# Minibinder mutations at the RsmD interface

Target, the 16S rRNA (guanine(966)-N(2))-methyltransferase RsmD from the Bacteroidota/Chlorobiota group: MRIIAGRFRRKTLRAPQGHLTRPTTDRTRESLFHLVESRMDLEGADVLDLFAGTGALGLEAISRGAAAVTFVELQGPVLAYARENARALGVEEACVFIRGDAVAYLRRYSGPPFDLILADPPYDLPELPQLPEMAFPHLKPHGLFVLEHDKRHKFEGHPHLDTSRRYGRTIVSVFRPQPVKR

Starting design, a minibinder of 91 residues: MTDYEERRTYQILSVFAFRLAQFDPERADEYAERLREIFRRRGIEAAVEEAERLIAELRARGPDPSFLDEEGFDAALGIARRLAERARERR

Folding the sequences together gives this model.
């Protein structure tokens, strides 16, 4: 697994299971950030990475110019990898690391809104269909909620859906906090 | 205080509020507003002190939640202290 573009392009991120870099995963991250950057400027952005894992999405955002990222991860040992990856890149000061349930975090979040909220949840998360609605109150008016999911969930016709793109078995859906005009 | 530093401060206060909510979810909104109010009136150092005091009180009432991450929380405290130090240096 590696950073695709920006300040830290080609830097390797460590993960718990040894060799975790997969060509399709890197391509999905690249494509996800192309969707984001075509819709907003990441320079100076405040970002939330809700199901952070080893930090790949949030650290990619920092590499592309984001000013700050909050990482939420339920599993302490996994979050430790995200923290060590940030430290190895020298960006730990721009990061906040929270061990917690991402749904509980969204329900209780009380800080400033974000420019970008990223979510790569387990595909069987019961709350997955409601994640966009939970995220909208915590976005700036121009902000985006970006959700990775699979074909078990469909958002066609959703009033806030900006776009949806399929990359192999992964679908990336982009939502806005206001209804999208047709 | 710069716009960036102010945003970072409120982000850090939200970390403290979330920690308090992990101990006592029933009062999550109360903790969040209390820390913001203290920050607005007395600055970040006072808000950090209040968060730590409240956590100590909640720990005295019963066992810690099993899912806490002290290293991540300590890192957030470090950021808060550096923000407080920069604020003092501007006086």
């Amino acid at each position: 697994m590696r950073i695709i573009a920006g300040r830290f392009r080609r830097k390797t991120l460590r993960a718990p299971q040894g060799h975790l870099t997969r060509p399709t995963t890197d391509r999905t991250r690249e494509s996800l950030f192309h969707l984001v950057e075509s819709r907003m400027d990441l320079e100076g952005a405040d970002v939330l990475d809700l199901f952070a894992g080893t930090g790949a999405l949030g650290l990619e955002a920092i590499s592309r110019g984001a000013a700050a990222v909050t990482f939420v991860e339920l599993q302490g040992p996994v979050l430790a990898y995200a923290r060590e990856n940030a430290r190895a890149l020298g960006v730990e000061e721009a990061c906040v690391f929270i061990r917690g349930d991402a749904v509980a975090y969204l329900r209780r979040y009380s800080g400033p809104p974000f420019d970008l909220i990223l979510a790569d949840p387990p595909y069987d998360l019961p709350e997955l269909p409601q994640l966009p609605e939970m995220a909208f109150p915590h976005l700036k008016p121009h902000g985006l909620f970006v959700l990775e999911h699979d074909k078990r969930h469909k958002f066609e016709g959703h009033p806030h859906l900006d776009t949806s793109r399929r990359y192999g078995r992964t679908i990336v859906s982009v939502f806005r906090p206001q209804p999208v005009k047709r | 205080m710069t716009d960036y530093e102010e945003r970072r401060t409120y982000q850090i206060l939200s970390v403290f509020a979330f920690r308090l909510a992990q101990f006592d979810p029933e009062r999550a909104d109360e903790y969040a507003e209390r820390l913001r109010e203290i920050f607005r009136r007395r600055g970040i150092e006072a808000a950090v002190e209040e968060a730590e005091r409240l956590i100590a009180e909640l720990r005295a009432r019963g066992p810690d939640p099993s899912f806490l991450d002290e290293e991540g929380f300590d890192a957030a405290l470090g950021i808060a202290r550096r923000l407080a130090e920069r604020a003092r240096e501007r006086r």

## The site

All structures and binding effects described here were computed, and none was measured.

The site on RsmD combined an uncharged patch around Ile98, Tyr105, Tyr109 and Pro112 with charged residues such as Asp46, Arg83, Glu93 and Arg108. The binder laid helix 1 across the patch, while helix 2 reached target Arg108 and Ser110. A binder loop and the following helix 4 met target Arg99, Arg83 and Glu93.

Each candidate was made from the running best, initially the starting design, and compared with it.

## Helix 1 and the uncharged patch

Candidate 1 combined Q11H, S14M and A75E and was strongly disfavored by the calculation. Binder Gln11 had rested against target Pro112 and binder Ser14 against target Tyr109, while Ala75 in helix 4 had no stable partner. The mutations added bulk at the patch and a negative charge in helix 4. The complex could not be modelled reliably, so no single mutation could be blamed.

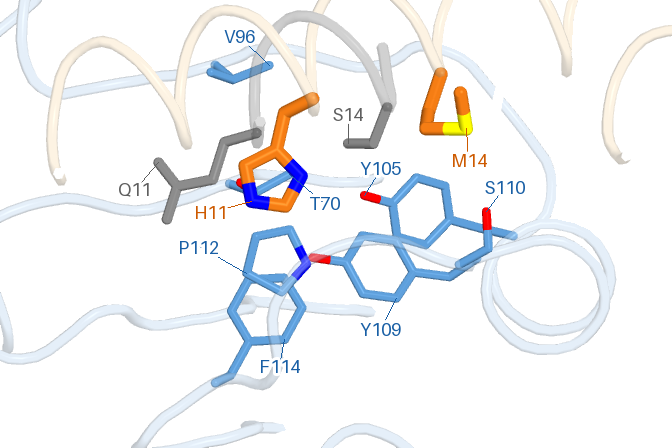
Q11H and S14M, with old side chains in gray, new ones in orange, and target residues including Tyr109, Ser110 and Pro112 in blue. The close-ups each come from a single predicted structure, whose polar contacts are dashed; the text goes by what most predictions agree on, which may be fewer bonds.

Candidate 2 paired Q11H with R36K, and the calculation disfavored it. Binder His11 kept the contact with target Pro112, reached target Phe114 and hydrogen-bonded to target Tyr109. Binder Lys36 preserved the arginine's hydrogen bond to the backbone of target Ser110. These contacts did not explain the decline, although a rigid ring may have fitted less comfortably than a flexible glutamine.

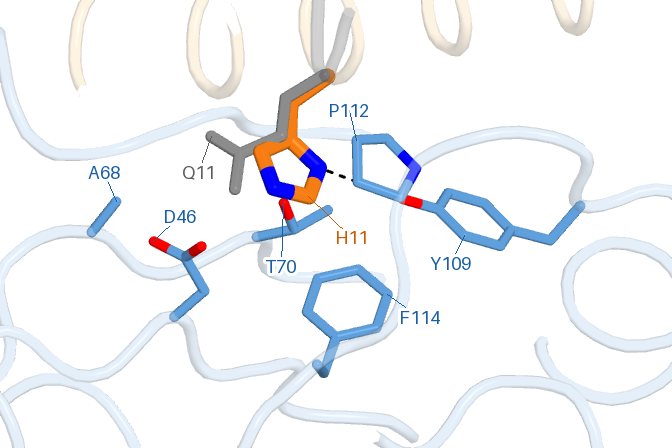
Q11H beside target Tyr109, Pro112 and Phe114.

With I12A, F18Y and Y31N, candidate 3 was heavily disfavored. Binder Phe18 had lain against target Ile98 and Tyr105, binder Ile12 had only grazed target Val96, and binder Tyr31 had made no lasting contact. No dependable binding geometry emerged. A hydroxyl at position 18 may have been costly to bury, or the two smaller residues may have weakened the binder's own packing.

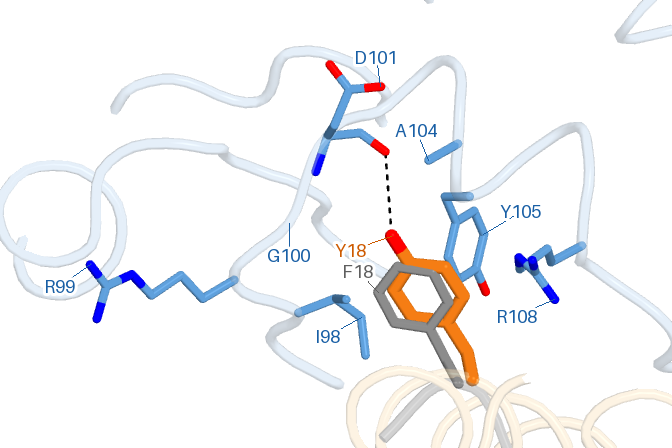
F18Y among target Ile98, Ala104, Tyr105 and Arg108.

Candidate 4 carried F18E, E71D and G72E, a set the calculation disfavored by a wide margin. It put a carboxylate where the binder's ring had covered target Ile98 and Tyr105, a poor chemical match for a hydrophobic surface. It also shortened binder Glu71, a salt-bridge partner of target Arg83, and added a side chain where binder Gly72 had skimmed target Arg83 and Phe97. The binder's placement became uncertain, and any of these changes could have contributed.

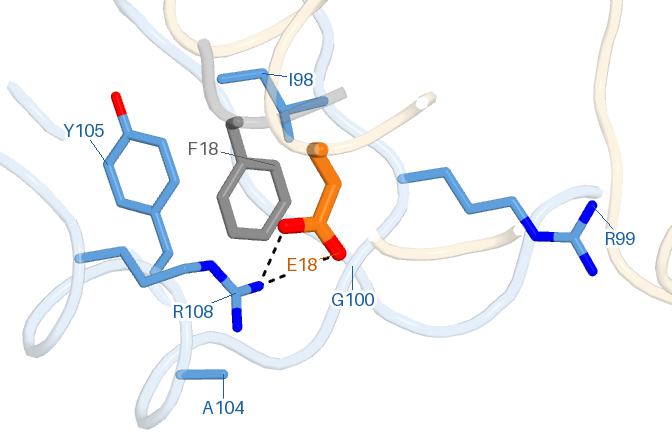
F18E with target Ile98, Tyr105 and Arg108.

## The polar rim and the binder loop

R36H and F67Y made up candidate 5, which was disfavored. Binder His36 still touched target Ser110 but no longer hydrogen-bonded to its backbone, plausibly for lack of reach. In the binder loop, Tyr67 kept the backbone hydrogen bond to target Arg99 and added packing against it. That gain apparently did not offset the losses, which included the contact of binder Tyr4 with target Ala67.

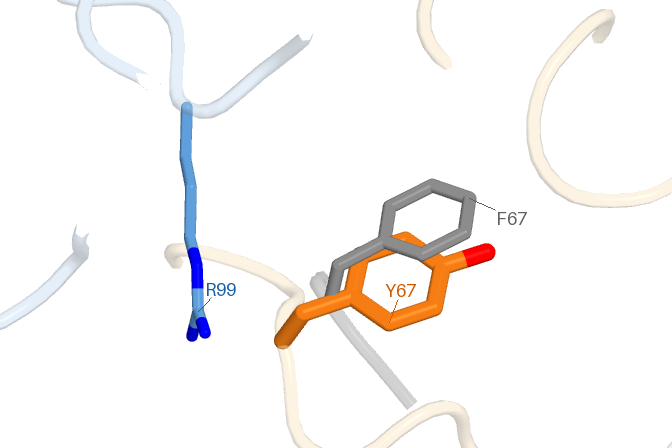
F67Y next to target Arg99.

Candidate 6 introduced Y4D, I12Q and E71D. The calculation strongly disfavored it and gave no trustworthy arrangement of the two chains. The binder had lost the ring that leaned on target Ala67, gained a polar group near target Val96, and shortened the acid paired with target Arg83. E71D had also appeared in candidate 4, but neither candidate isolated its effect.

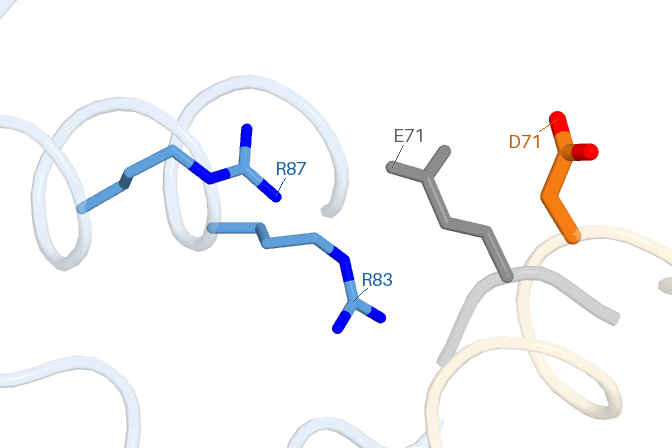
E71D with target Arg83 and Arg87.

Candidate 7, R8A with A28G, was sharply disfavored. Binder Arg8 had hydrogen-bonded to the backbone of target Glu93 and lain along target Ala94, while binder Ala28 had met target Arg108. Alanine has no side-chain donor to replace arginine's, and glycine both removes a methyl group and tends to loosen a helix. Either effect could explain why the binder found no well-defined position.

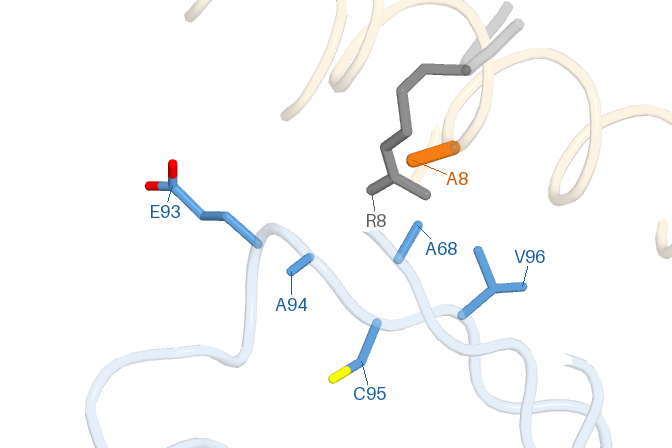
R8A near target Ala68, Glu93 and Ala94.

For candidate 8, the mutations were R7A, P25E and G72V, and the calculation came out heavily against them. Binder Arg7 had formed a salt bridge with target Asp46, despite lying near the positive charge of target Lys140. Binder Pro25 and Gly72 had made only glancing contacts. Losing the bridge was one plausible cause, as were an altered loop and crowding by valine, but the model was too uncertain to distinguish them.

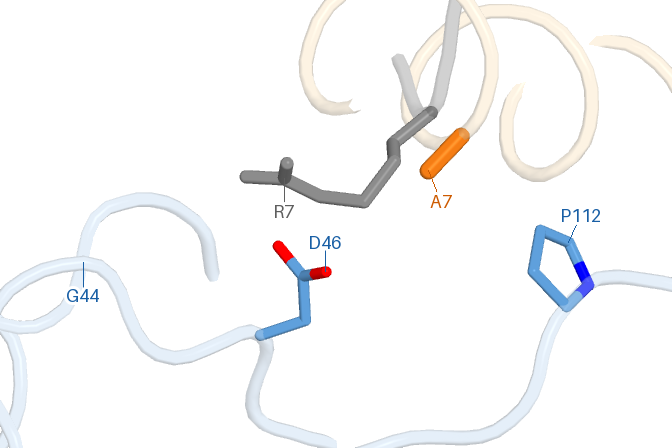
R7A with target Gly44, Asp46 and Pro112.

Candidate 9 changed the binder loop through S66A and L68E and was disfavored. Both original residues had brushed target Arg99. Binder Ala66 lost that touch, and binder Glu68 formed no salt bridge despite its complementary charge. The hydrogen bond from binder Phe67 to target Arg99 gave way to one from binder Asp69, and binder Glu71 stopped packing against target Arg83, suggesting that the loop had settled less favorably.

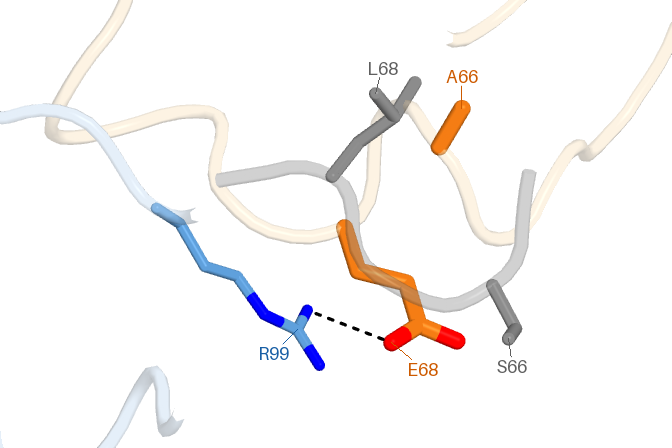
L68E and S66A beside target Arg99.

Candidate 10 brought together R8E, E71I and R82V, and was strongly disfavored by the calculation. Binder Arg8 and Arg82 had engaged target Glu93 through its backbone and its carboxylate respectively, and binder Glu71 had paired with target Arg83. None of the replacements offered the same chemistry, and an acid at position 8 may have been repelled by target Glu93. No reliable complex remained in which to separate these effects.

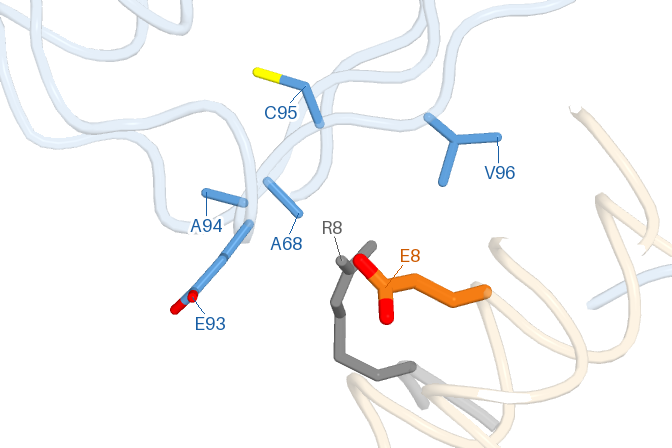
R8E with target Ala68, Glu93 and Ala94.

R36H returned alongside D69W in candidate 11, which the calculation disfavored. Binder His36 again touched target Ser110 without a hydrogen bond. Binder Asp69 had bridged to target Arg83 and rested on target Arg99, whereas the larger tryptophan found no consistent partner. Binder Phe67 also lost its bond to target Arg99, and a new bond from binder Ser14 to the backbone of target Gly111 seemed insufficient compensation.

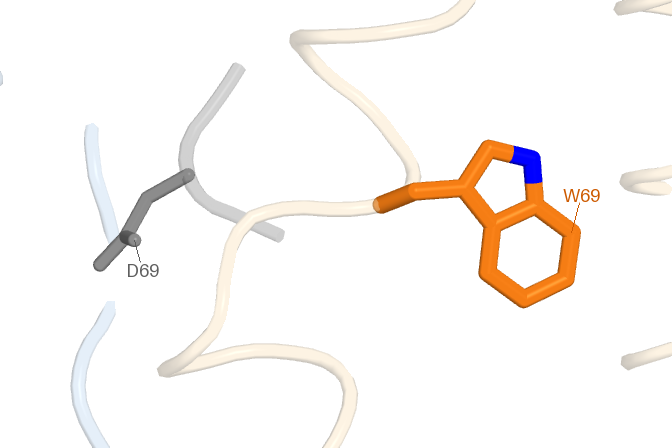
D69W, with the old binder laid onto the new pose and no target residue near enough to be drawn.

## Helices 1 and 2 along the target's Tyr109 to Pro112 loop

Candidate 12 contained Q11M and F18I and was disfavored by a large margin. Methionine removed the amide beside target Pro112, and isoleucine replaced the ring lying on target Ile98 and Tyr105. The binder could no longer be placed with confidence. Hydrophobicity alone may have been insufficient at position 18, although the methionine could also have been responsible.

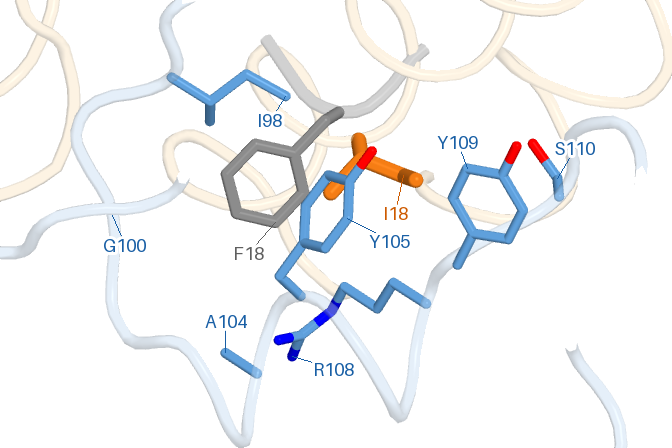
F18I, with the variant laid onto the earlier design's pose, among target Ile98, Tyr105 and Arg108.

In candidate 13, Y10I and Q11I were together disfavored. Both isoleucines maintained the packing against target Pro112, and binder Ile10 also reached target Gly111. Farther along helix 1, however, binder Gln22 lost its hydrogen bond to the backbone of target Arg99. Two adjacent branched side chains may have changed how the helix sat.

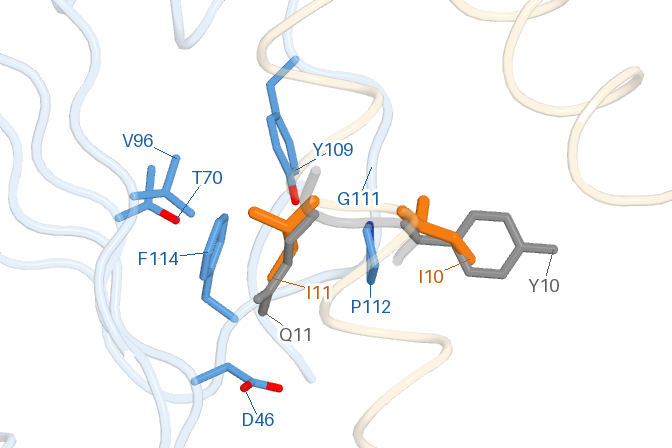
Y10I and Q11I near target Gly111, Pro112 and Phe114.

Candidate 14 combined R36K with V48I. The calculation favored it, and it became the running best, carrying both mutations forward. Binder Lys36, a long and positively charged donor like arginine, retained the hydrogen bond to the backbone of target Ser110. Position 48 in binder helix 3 made no persistent target contact before or after, so the contacts did not explain the gain. Isoleucine may have improved the binder's internal packing, but neither mutation was tried alone, and R36K had also been part of the disfavored candidate 2.

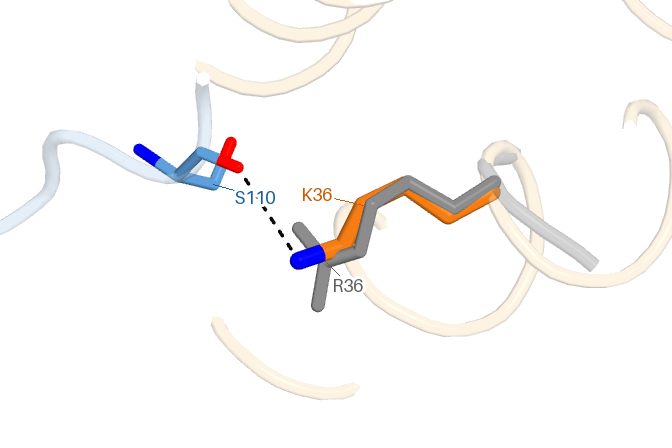
R36K beside target Ser110.

Candidate 15 applied K36L and E89R to that design and was strongly disfavored. Leucine could not supply the lysine's hydrogen bond to target Ser110, and no convincing bound model was obtained. This agreed with the R36H candidates, which had also lost the bond. Binder Glu89 had no regular target partner, but reversing its charge might have disturbed helix 4.

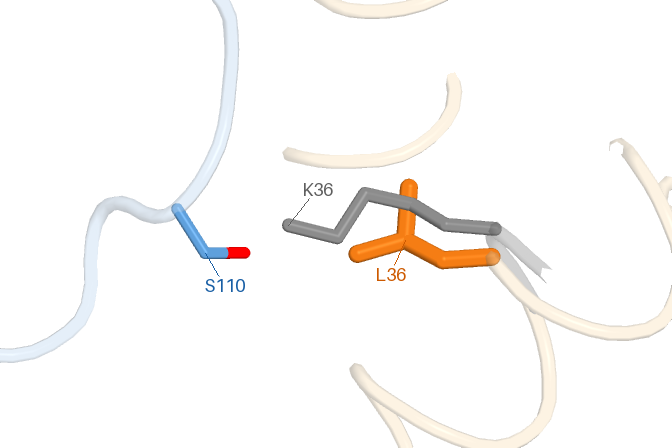
K36L beside target Ser110.

S14M, V15A and E45D formed candidate 16, which was favored by the calculation and became the running best with all three retained. In the preceding running best, binder Ser14 had only light contact with the target, whereas Met14 lay along target Tyr109, Ser110 and Gly111. Binder Ala15 still met target Ile98, and position 45 in helix 3 stayed out of steady contact.

Elsewhere, binder Tyr4 gained a hydrogen bond to the backbone of target Ala67, and binder Arg8 and Phe18 picked up packing against target Ala94 and Gly100 respectively. Binder Glu71 lost its packing against target Arg83. A smaller residue at position 15 may have let the helix settle while methionine filled the space beside the target loop. Since S14M had also appeared in the strongly disfavored candidate 1, any benefit apparently depended on its companions or could be outweighed by them.

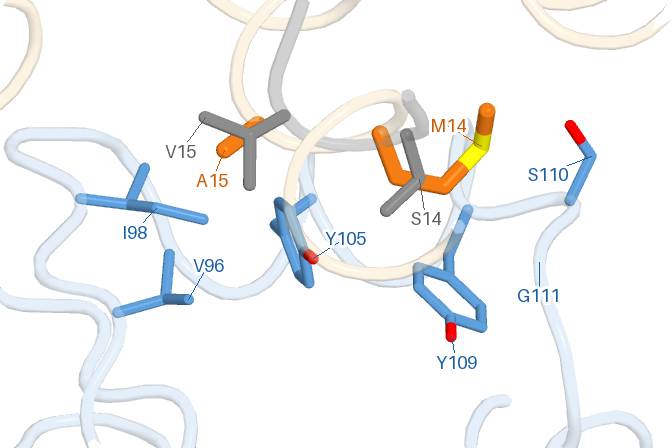
S14M and V15A with target Ile98, Tyr109, Ser110 and Gly111.

## The flanks at target Arg108 and Arg83

Candidate 17 added A28G and A75E, and the calculation strongly disfavored the pair. Binder Gly28 kept only a faint contact with target Arg108, where alanine had packed. Binder Glu75, at a previously unengaged position, bridged to target Arg83 but also approached the like charge of target Glu92. Further salt bridges joined binder Asp29 to target Arg108 and binder Glu71 to target Arg99, and binder Tyr10 reached target Gly111.

Binder Met14, however, lost its packing along target Tyr109, Ser110 and Gly111, which suggested that added charge pairs could not replace a close fit there. Each mutation had appeared in an earlier strongly disfavored candidate, but neither was isolated.

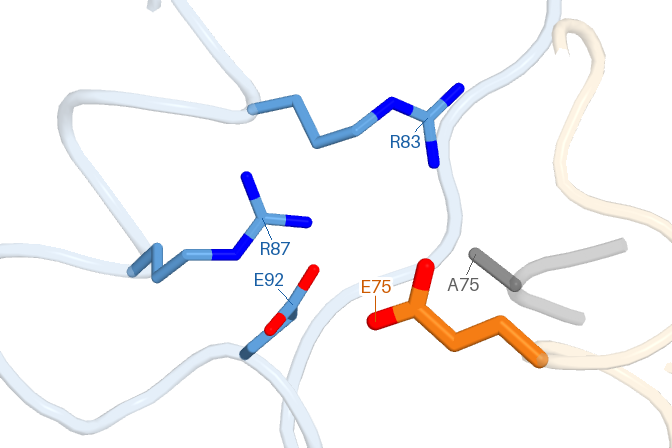
A75E with target Arg83, Arg87 and Glu92.

## The whole interface

The best design overall was candidate 16, which carried S14M, V15A, R36K, E45D and V48I. The calculation strongly favored it over the starting design, and its interface was predicted with confidence.

Final sequence: MTDYEERRTYQILMAFAFRLAQFDPERADEYAERLKEIFRRRGIDAAIEEAERLIAELRARGPDPSFLDEEGFDAALGIARRLAERARERR

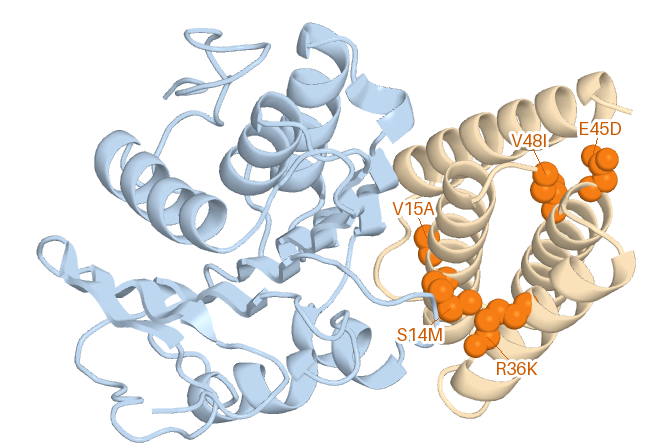
The final complex, with the target in pale blue, the binder in pale orange, and side chains that differ from the start as orange spheres.

The predictions favored a binder whose helix 1 fitted closely over the uncharged patch. That meant phenylalanine at position 18 against target Ile98 and Tyr105, and a flexible, nonpolar methionine at 14 along the target loop, together with a small alanine at 15. Binder Tyr10 and Gln11 were best retained. In helix 2, the favored designs had alanine at 28 against target Arg108 and a long hydrogen-bond donor, lysine, at 36 for target Ser110.

Around the rim, the predictions favored keeping binder Arg7 opposite target Asp46, binder Arg8 and Arg82 at target Glu93 (joined by binder Arg86 in the final model), and binder Asp69 and Glu71 opposite target Arg83. Binder Tyr4 and Gln22 supplied further hydrogen bonds to the target backbone.

Because mutations always came in groups, these preferences remained inferences. The combinations to avoid were those that replaced binder Phe18 or Gln11, removed the rim's charge pairs, lost the hydrogen bond at 36, or introduced glycine at 28 or glutamate at 75, even when new contacts appeared elsewhere.